Researcher: Which surface of the target does the binder cover?

Modeller: A largely helical face of a MalT-like TPR region domain-containing protein from Hungatella hathewayi, with both polar and hydrophobic side chains. Every structure and binding effect discussed here is a computed prediction, not a measurement.

Researcher: The target sequence is: MSLSNRLIQQYQNSMTTNHSVFREVLKMTEECLTLAEHEFEKKGAVYMSLGNLYVTVEDWKKALEYFKLAKKQFTISNSRYLESAEMAIGIYENY

The starting nanobody is: DVQLQASGGGSVQAGGSLRLSCVASQNINNFLFMGWYRQVPGSQRERVALIGRRRIHYAGSVEGRFTISRDNAKNSIYLQMNNLKPEDSAVYYCRADRLAAYWGQGTQVTVSS

This is the structural model for those sequences.
Amino acid sequence: MSLSNRLIQQYQNSMTTNHSVFREVLKMTEECLTLAEHEFEKKGAVYMSLGNLYVTVEDWKKALEYFKLAKKQFTISNSRYLESAEMAIGIYENY
Amino acid sequence: DVQLQASGGGSVQAGGSLRLSCVASQNINNFLFMGWYRQVPGSQRERVALIGRRRIHYAGSVEGRFTISRDNAKNSIYLQMNNLKPEDSAVYYCRADRLAAYWGQGTQVTVSS
Repeated sequence: MSLSNRLIQQYQNSMTTNHSVFREVLKMTEECLTLAEHEFEKKGAVYMSLGNLYVTVEDWKKALEYFKLAKKQFTISNSRYLESAEMAIGIYENY
Repeated sequence: DVQLQASGGGSVQAGGSLRLSCVASQNINNFLFMGWYRQVPGSQRERVALIGRRRIHYAGSVEGRFTISRDNAKNSIYLQMNNLKPEDSAVYYCRADRLAAYWGQGTQVTVSS
């Protein structure tokens, strides 16, 4: 989880659209999803990270899909992060 | 660990202008979005303007009068507020989101009729 988020931030800081770096960061983030399958709040946080990654490469449709998945997990877990997922949905839903 | 410093508030007469600034302690490209909210005592914070990676959203009540912008080199966002009205008087807060929201301290805007 923490390593995947650091990689996303480094990718964002580089201002690159390198596909091989994107795919590596995506793969690491998706592996975190498998590890989080039993915890709704952790699963929601991984979905937020996937959404953020897709925002970075301007795939608005996939980003929105992941923010909606995050909202679902945060709703189930009664998470303090629910508002952030709702805000992300609102910002990106009409791109 | 993220700090947001808002500034630029003050008192102006109706029809006047103010420019708010918000400086982040981290690279603003790492946030999903940033924006400005405002609050009068006794009410919920209301969304004023949001800026994502490429898109900007305004509340209907400020559209055409307010302009949000960002300067990545200065890790800052701005809110240019023109044709101010008394109903724009509030404490204005800068917000940035990654997983959780980070909030600035707020800056008071007072518009006299």

Numbering is sequential along each chain, not by an antibody scheme. Round one puts phenylalanine in place of the binder's Asn30, in CDR1, and proline in place of Ala100, in CDR3. What happens?

Modeller: The pair is predicted to bind more weakly than the start. Asn30 hydrogen-bonds to target Gln12 and Asn13, and Ala100 rests on target Tyr81. The variant has no reliable pose, and neither mutation can be singled out.

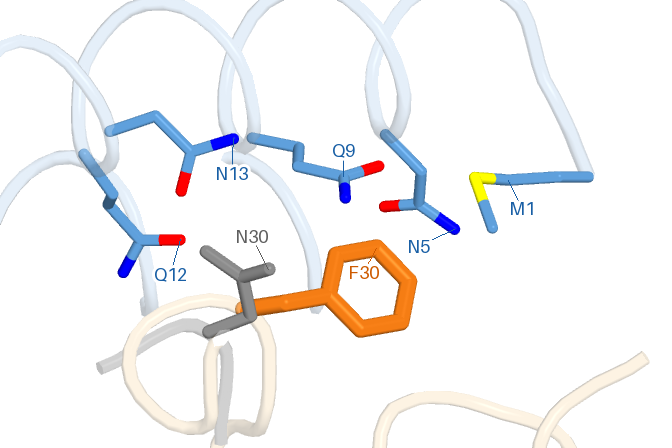
Phenylalanine in place of Asn30 near target Gln9, Gln12 and Asn13, with the old side chain gray, the new one orange and target residues blue. Here and below, any dashes link polar atoms that lie close in one sampled model; the text counts only contacts that most of the models share.

Researcher: What about phenylalanine in place of both Arg53, in CDR2, and Leu99, in CDR3?

Modeller: Predicted binding is much weaker. In the start, Arg53 lies against target Val55, Thr56 and Trp60, and Leu99 against target Ala45, Met48 and Tyr81. Both patches change together, and the variant's placement is uncertain.

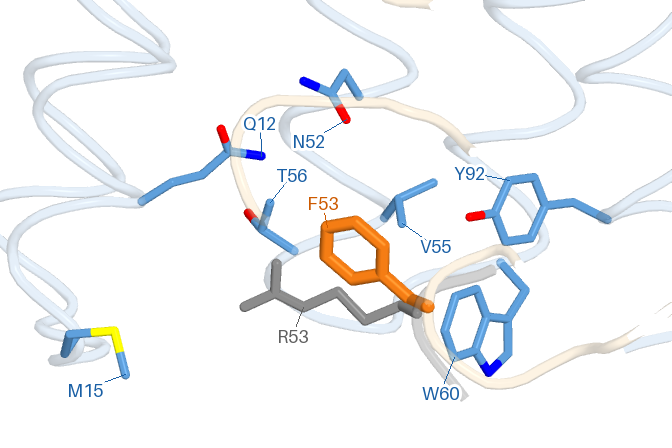
Phenylalanine in place of Arg53, near target Val55, Thr56 and Trp60.

Researcher: And isoleucine in place of Asn29, with phenylalanine in place of Asn30?

Modeller: This is predicted to bind more weakly. Asn29 only grazes target Gln12 and Met15. Phenylalanine cannot make Asn30's side-chain hydrogen bonds, which may matter here, though no dependable pose shows it.

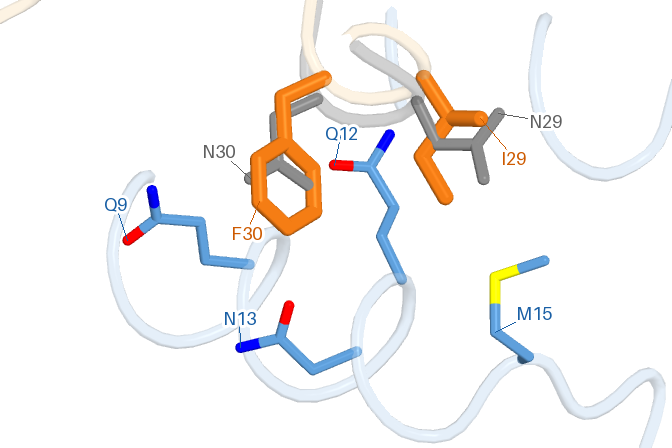
Isoleucine in place of Asn29 and phenylalanine in place of Asn30, near target Gln12, Asn13 and Met15.

Researcher: Phenylalanine in place of Arg53, alone?

Modeller: Predicted binding is much weaker, with no trustworthy pose, so this mutation could account for round two. A rigid, neutral ring may be a poor substitute for a flexible, charged chain beside target Trp60. The start remains the current lead.

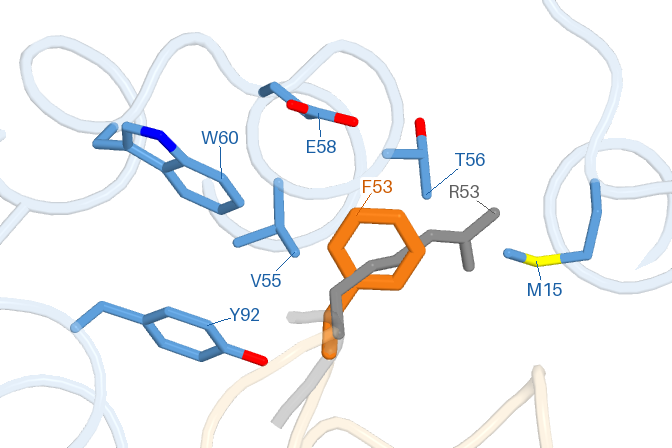
Phenylalanine in place of Arg53, near target Val55, Glu58 and Trp60.

Researcher: How about leucine in place of His57, in CDR2, with phenylalanine in place of Leu99?

Modeller: The design is predicted to bind more tightly, and becomes the current lead. His57 has no lasting contact, whereas Leu57 packs against target Gly90 and Ile91, a nonpolar surface suited to leucine. Phe99 sits by target Asn5, Ile8 and Asn52. Binder Phe33 also reaches target Ala88, while binder Asn27 and Asn30 give up some hydrogen bonding. Added hydrophobic packing plausibly helps, but the credit cannot be divided.

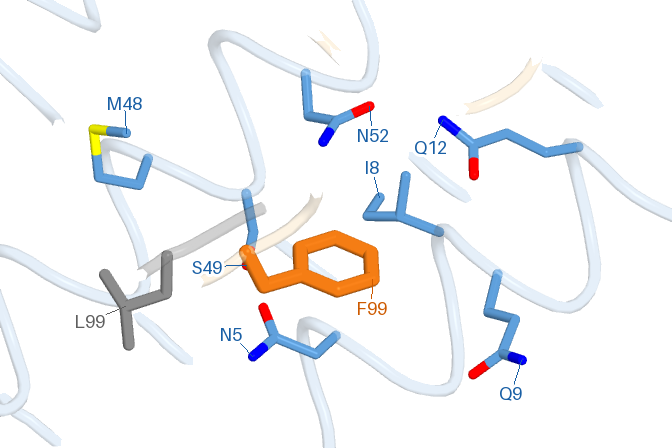
Phenylalanine in place of Leu99, near target Asn5, Ile8 and Asn52.

Researcher: From there, leucine in place of Arg53 and histidine in place of Leu57?

Modeller: Much weaker binding is predicted. The mutations remove both the arginine lying on target Val55, Trp60 and Tyr92 and the leucine on target Ile91. Either could matter, and the pose is unresolved.

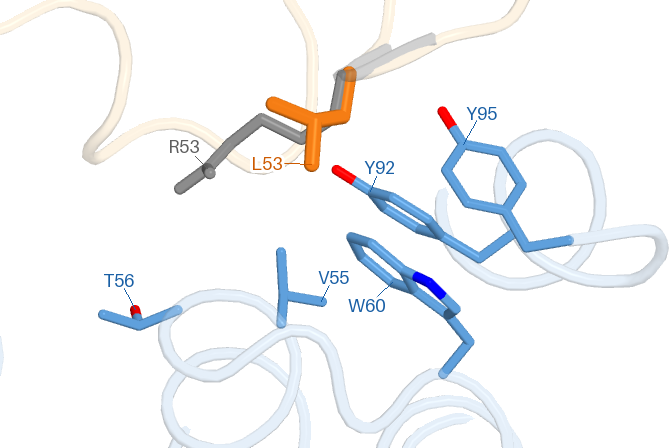
Leucine in place of Arg53, near target Val55, Trp60 and Tyr92.

Researcher: Leucine in place of Phe33, in CDR1, and lysine in place of Arg53?

Modeller: That is predicted to bind far more weakly, with no reliable pose. Phe33 covers target Met87, Ala88 and Ile91, and leucine offers less surface. Lysine keeps the charge but lacks arginine's flat guanidinium group. Their effects cannot be separated.

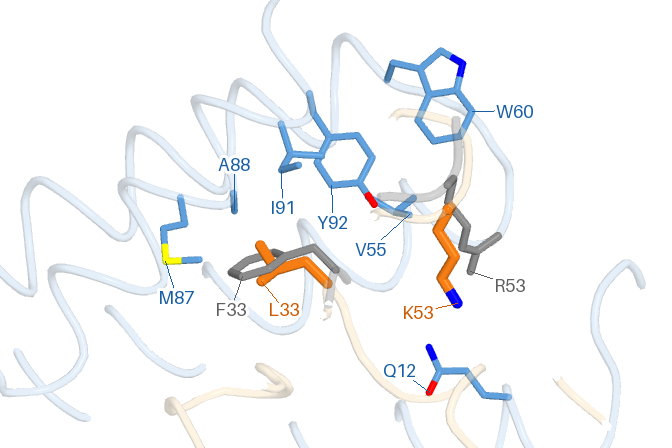
Leucine in place of Phe33 and lysine in place of Arg53, near target Trp60, Met87 and Ile91.

Researcher: What does proline in place of Arg98, in CDR3, do?

Modeller: Predicted binding becomes much weaker. Arg98 packs against target Gln9, hydrogen-bonds to target Gln12, and bonds through its backbone to target Asn52. Proline cannot donate hydrogen bonds and constrains the loop, a likely explanation, although the variant's pose is uncertain.

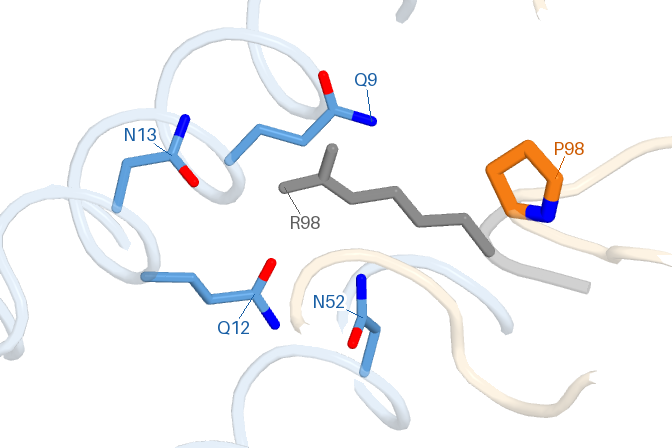
Proline in place of Arg98, near target Gln9, Gln12 and Asn52.

Researcher: And leucine in place of its neighbour Asp97?

Modeller: The variant is predicted to bind much more weakly and cannot be placed with confidence. Asp97 hydrogen-bonds to target Ser84. Leucine's side chain cannot, and may leave that hydroxyl without a partner.

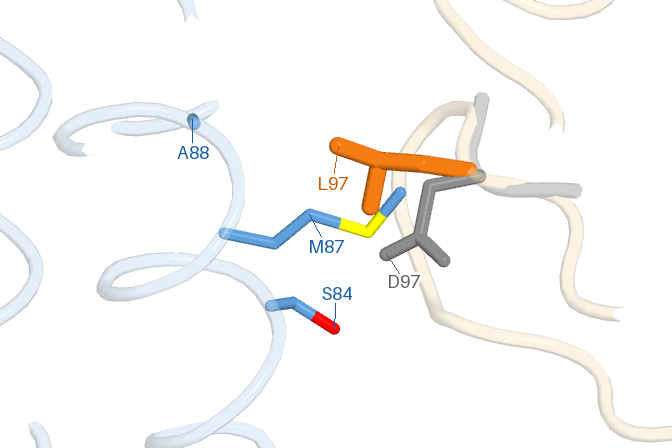
Leucine in place of Asp97, near target Ser84, Met87 and Ala88.

Researcher: Arginine in place of Leu50, in CDR2?

Modeller: Predicted binding is far weaker. Leu50 rests on target Met87, and a long charged chain probably suits that hydrophobic patch poorly. No convincing pose emerges to check this.

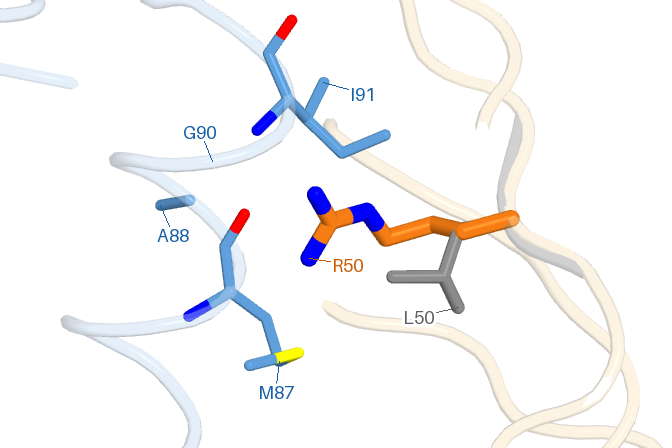
Arginine in place of Leu50, laid onto the current lead's pose, near target Met87 and Ile91.

Researcher: What about glutamine in place of Asn30?

Modeller: It is predicted to bind much more weakly. Asn30 touches target Gln12 and hydrogen-bonds to target Asn13, whereas Gln30 bonds through its backbone to target Asn52. Binder Leu50 loses target Met87, and binder Leu57 loses target Gly90. Despite new backbone hydrogen bonds elsewhere, one extra methylene seems to unsettle the wider fit.

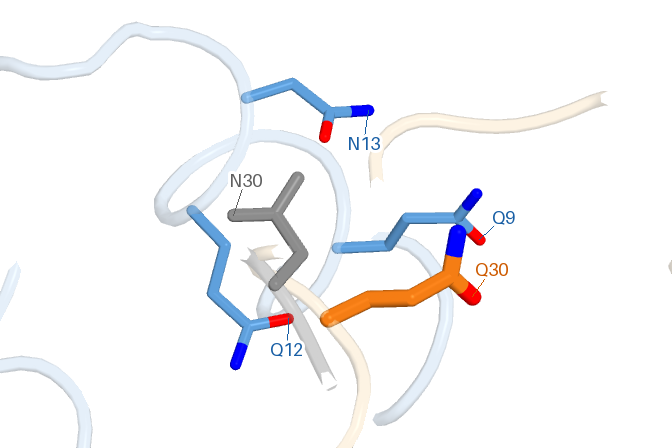
Glutamine in place of Asn30, near target Gln9, Gln12 and Asn13.

Researcher: Aspartate in place of the binder's Gly52, in CDR2, with leucine in place of Arg98?

Modeller: Predicted binding is much weaker, and the pose is uncertain. Gly52 brushes target Ile91 and Tyr92, where aspartate would add bulk and charge. Leucine forfeits Arg98's side-chain bond to target Gln12. Either could be responsible.

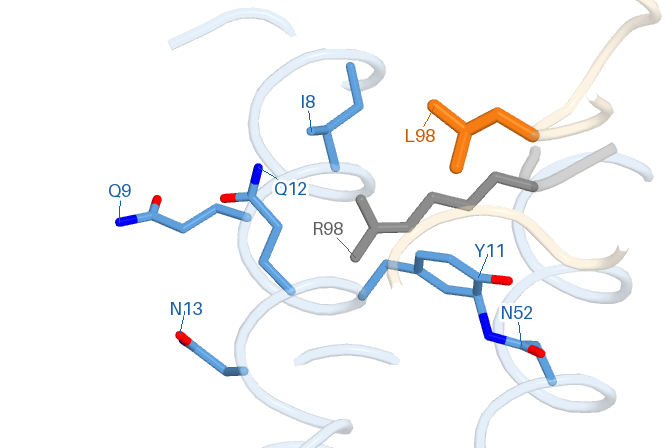
Leucine in place of Arg98, near target Gln9, Gln12 and Asn13.

Researcher: Proline in place of Ala100, by itself?

Modeller: Predicted binding is stronger, so this joins Leu57 and Phe99 in the current lead. Ala100 hardly reaches target Tyr81, and Pro100 makes no lasting contact, so the effect looks indirect. Binder Phe99 moves from target Asn5 onto Ala45 and Met48, and binder Arg53 trades packing on target Tyr92 for a salt bridge with target Glu58. Proline may stiffen CDR3 in a shape that suits Phe99.

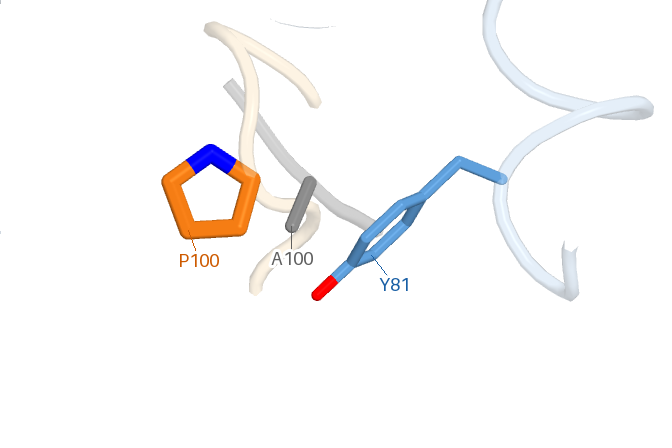
Proline in place of Ala100, near target Tyr81.

Researcher: Now isoleucine in place of Arg53?

Modeller: The design is predicted to bind more weakly. Ile53 packs against target Trp60 but cannot keep the salt bridge to target Glu58. Hydrophobic contact alone apparently does not replace what arginine offers here.

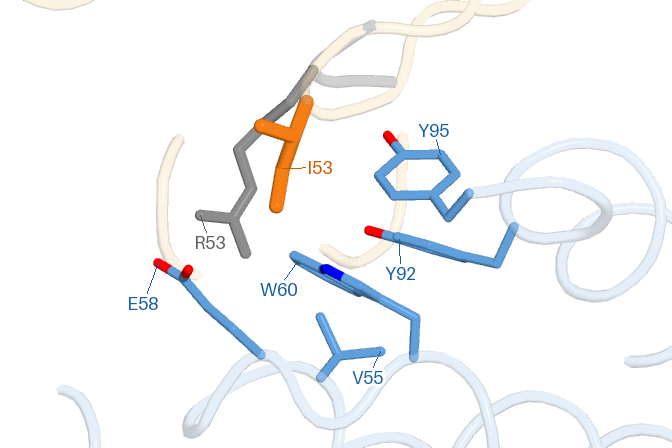
Isoleucine in place of Arg53, near target Glu58 and Trp60.

Researcher: Leucine in place of Asn27, in CDR1?

Modeller: Predicted binding is essentially unchanged, and the current lead stays. Both side chains only skim target Met15, so leucine probably buries too little surface to help.

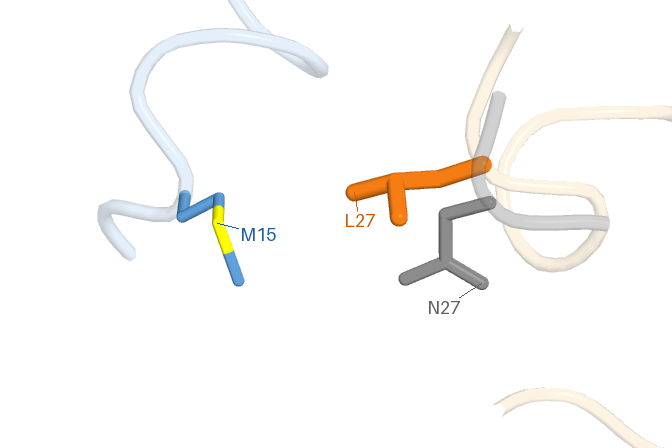
Leucine in place of Asn27, near target Met15.

Researcher: And isoleucine in place of Asn29 with phenylalanine in place of Asn30, on the current lead?

Modeller: This is predicted to bind much more tightly, and both mutations are kept. Asn29 has no steady contact, while Ile29 packs against target Met15. Phe30 exchanges Asn30's hydrogen bond to target Asn13 for packing across target Gln12, Asn13 and Met15. Methionine suits these nonpolar partners, though their shares are unknown. The same pair weakens predicted binding in round three, before Leu57, Phe99 and Pro100 are present. By this round Asn30 has already lost its target Gln9 and Gln12 contacts, so replacing it may cost less.

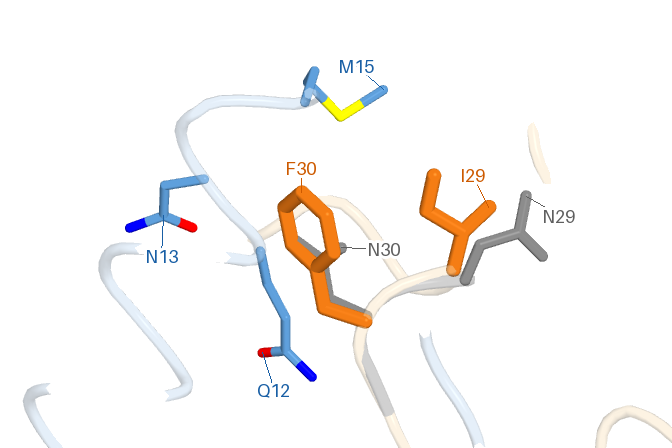
Isoleucine in place of Asn29 and phenylalanine in place of Asn30, near target Gln12, Asn13 and Met15.

Researcher: Which design is best overall?

Modeller: That one, carrying Ile29, Phe30, Leu57, Phe99 and Pro100. Its interface is modelled with confidence, and it is predicted to bind far more tightly than the start.

Its sequence is: DVQLQASGGGSVQAGGSLRLSCVASQNIIFFLFMGWYRQVPGSQRERVALIGRRRILYAGSVEGRFTISRDNAKNSIYLQMNNLKPEDSAVYYCRADRFPAYWGQGTQVTVSS

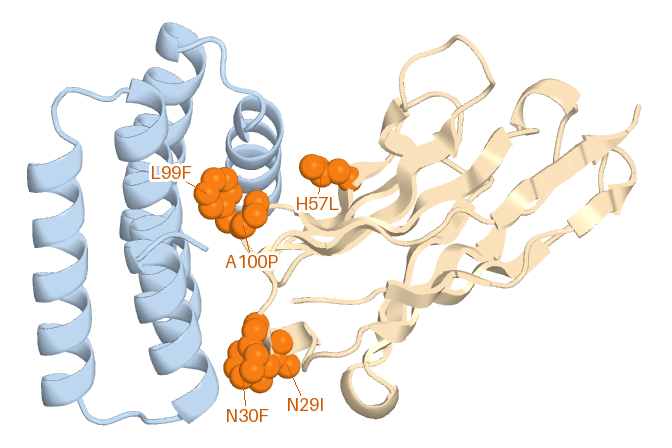
The final complex, with the target pale blue, the binder pale orange and side chains that differ from the start as orange spheres.

Researcher: So what does this target want from a binder?

Modeller: The predictions favor hydrophobic side chains on three patches: binder Phe33, Leu50 and Leu57 over the target's Met87 to Ile91 stretch, Phe99 against target Ala45, Met48, Phe74 and Tyr81, and Ile29 with Phe30 at target Met15. Proline at binder position 100 appears to support that fit.

They also favor matched polar partners: binder Arg53 by target Glu58 and Trp60, Asp97 at target Ser84, and Arg98 at target Gln12 and Asn13. Binder Arg47 and Arg95 pair with target Glu83, though neither is varied. The predictions argue against replacing Arg53, Asp97 or Arg98, putting arginine at position 50 or glutamine at 30, and assuming that the nonpolar CDR1 pair helps without the rest of this interface.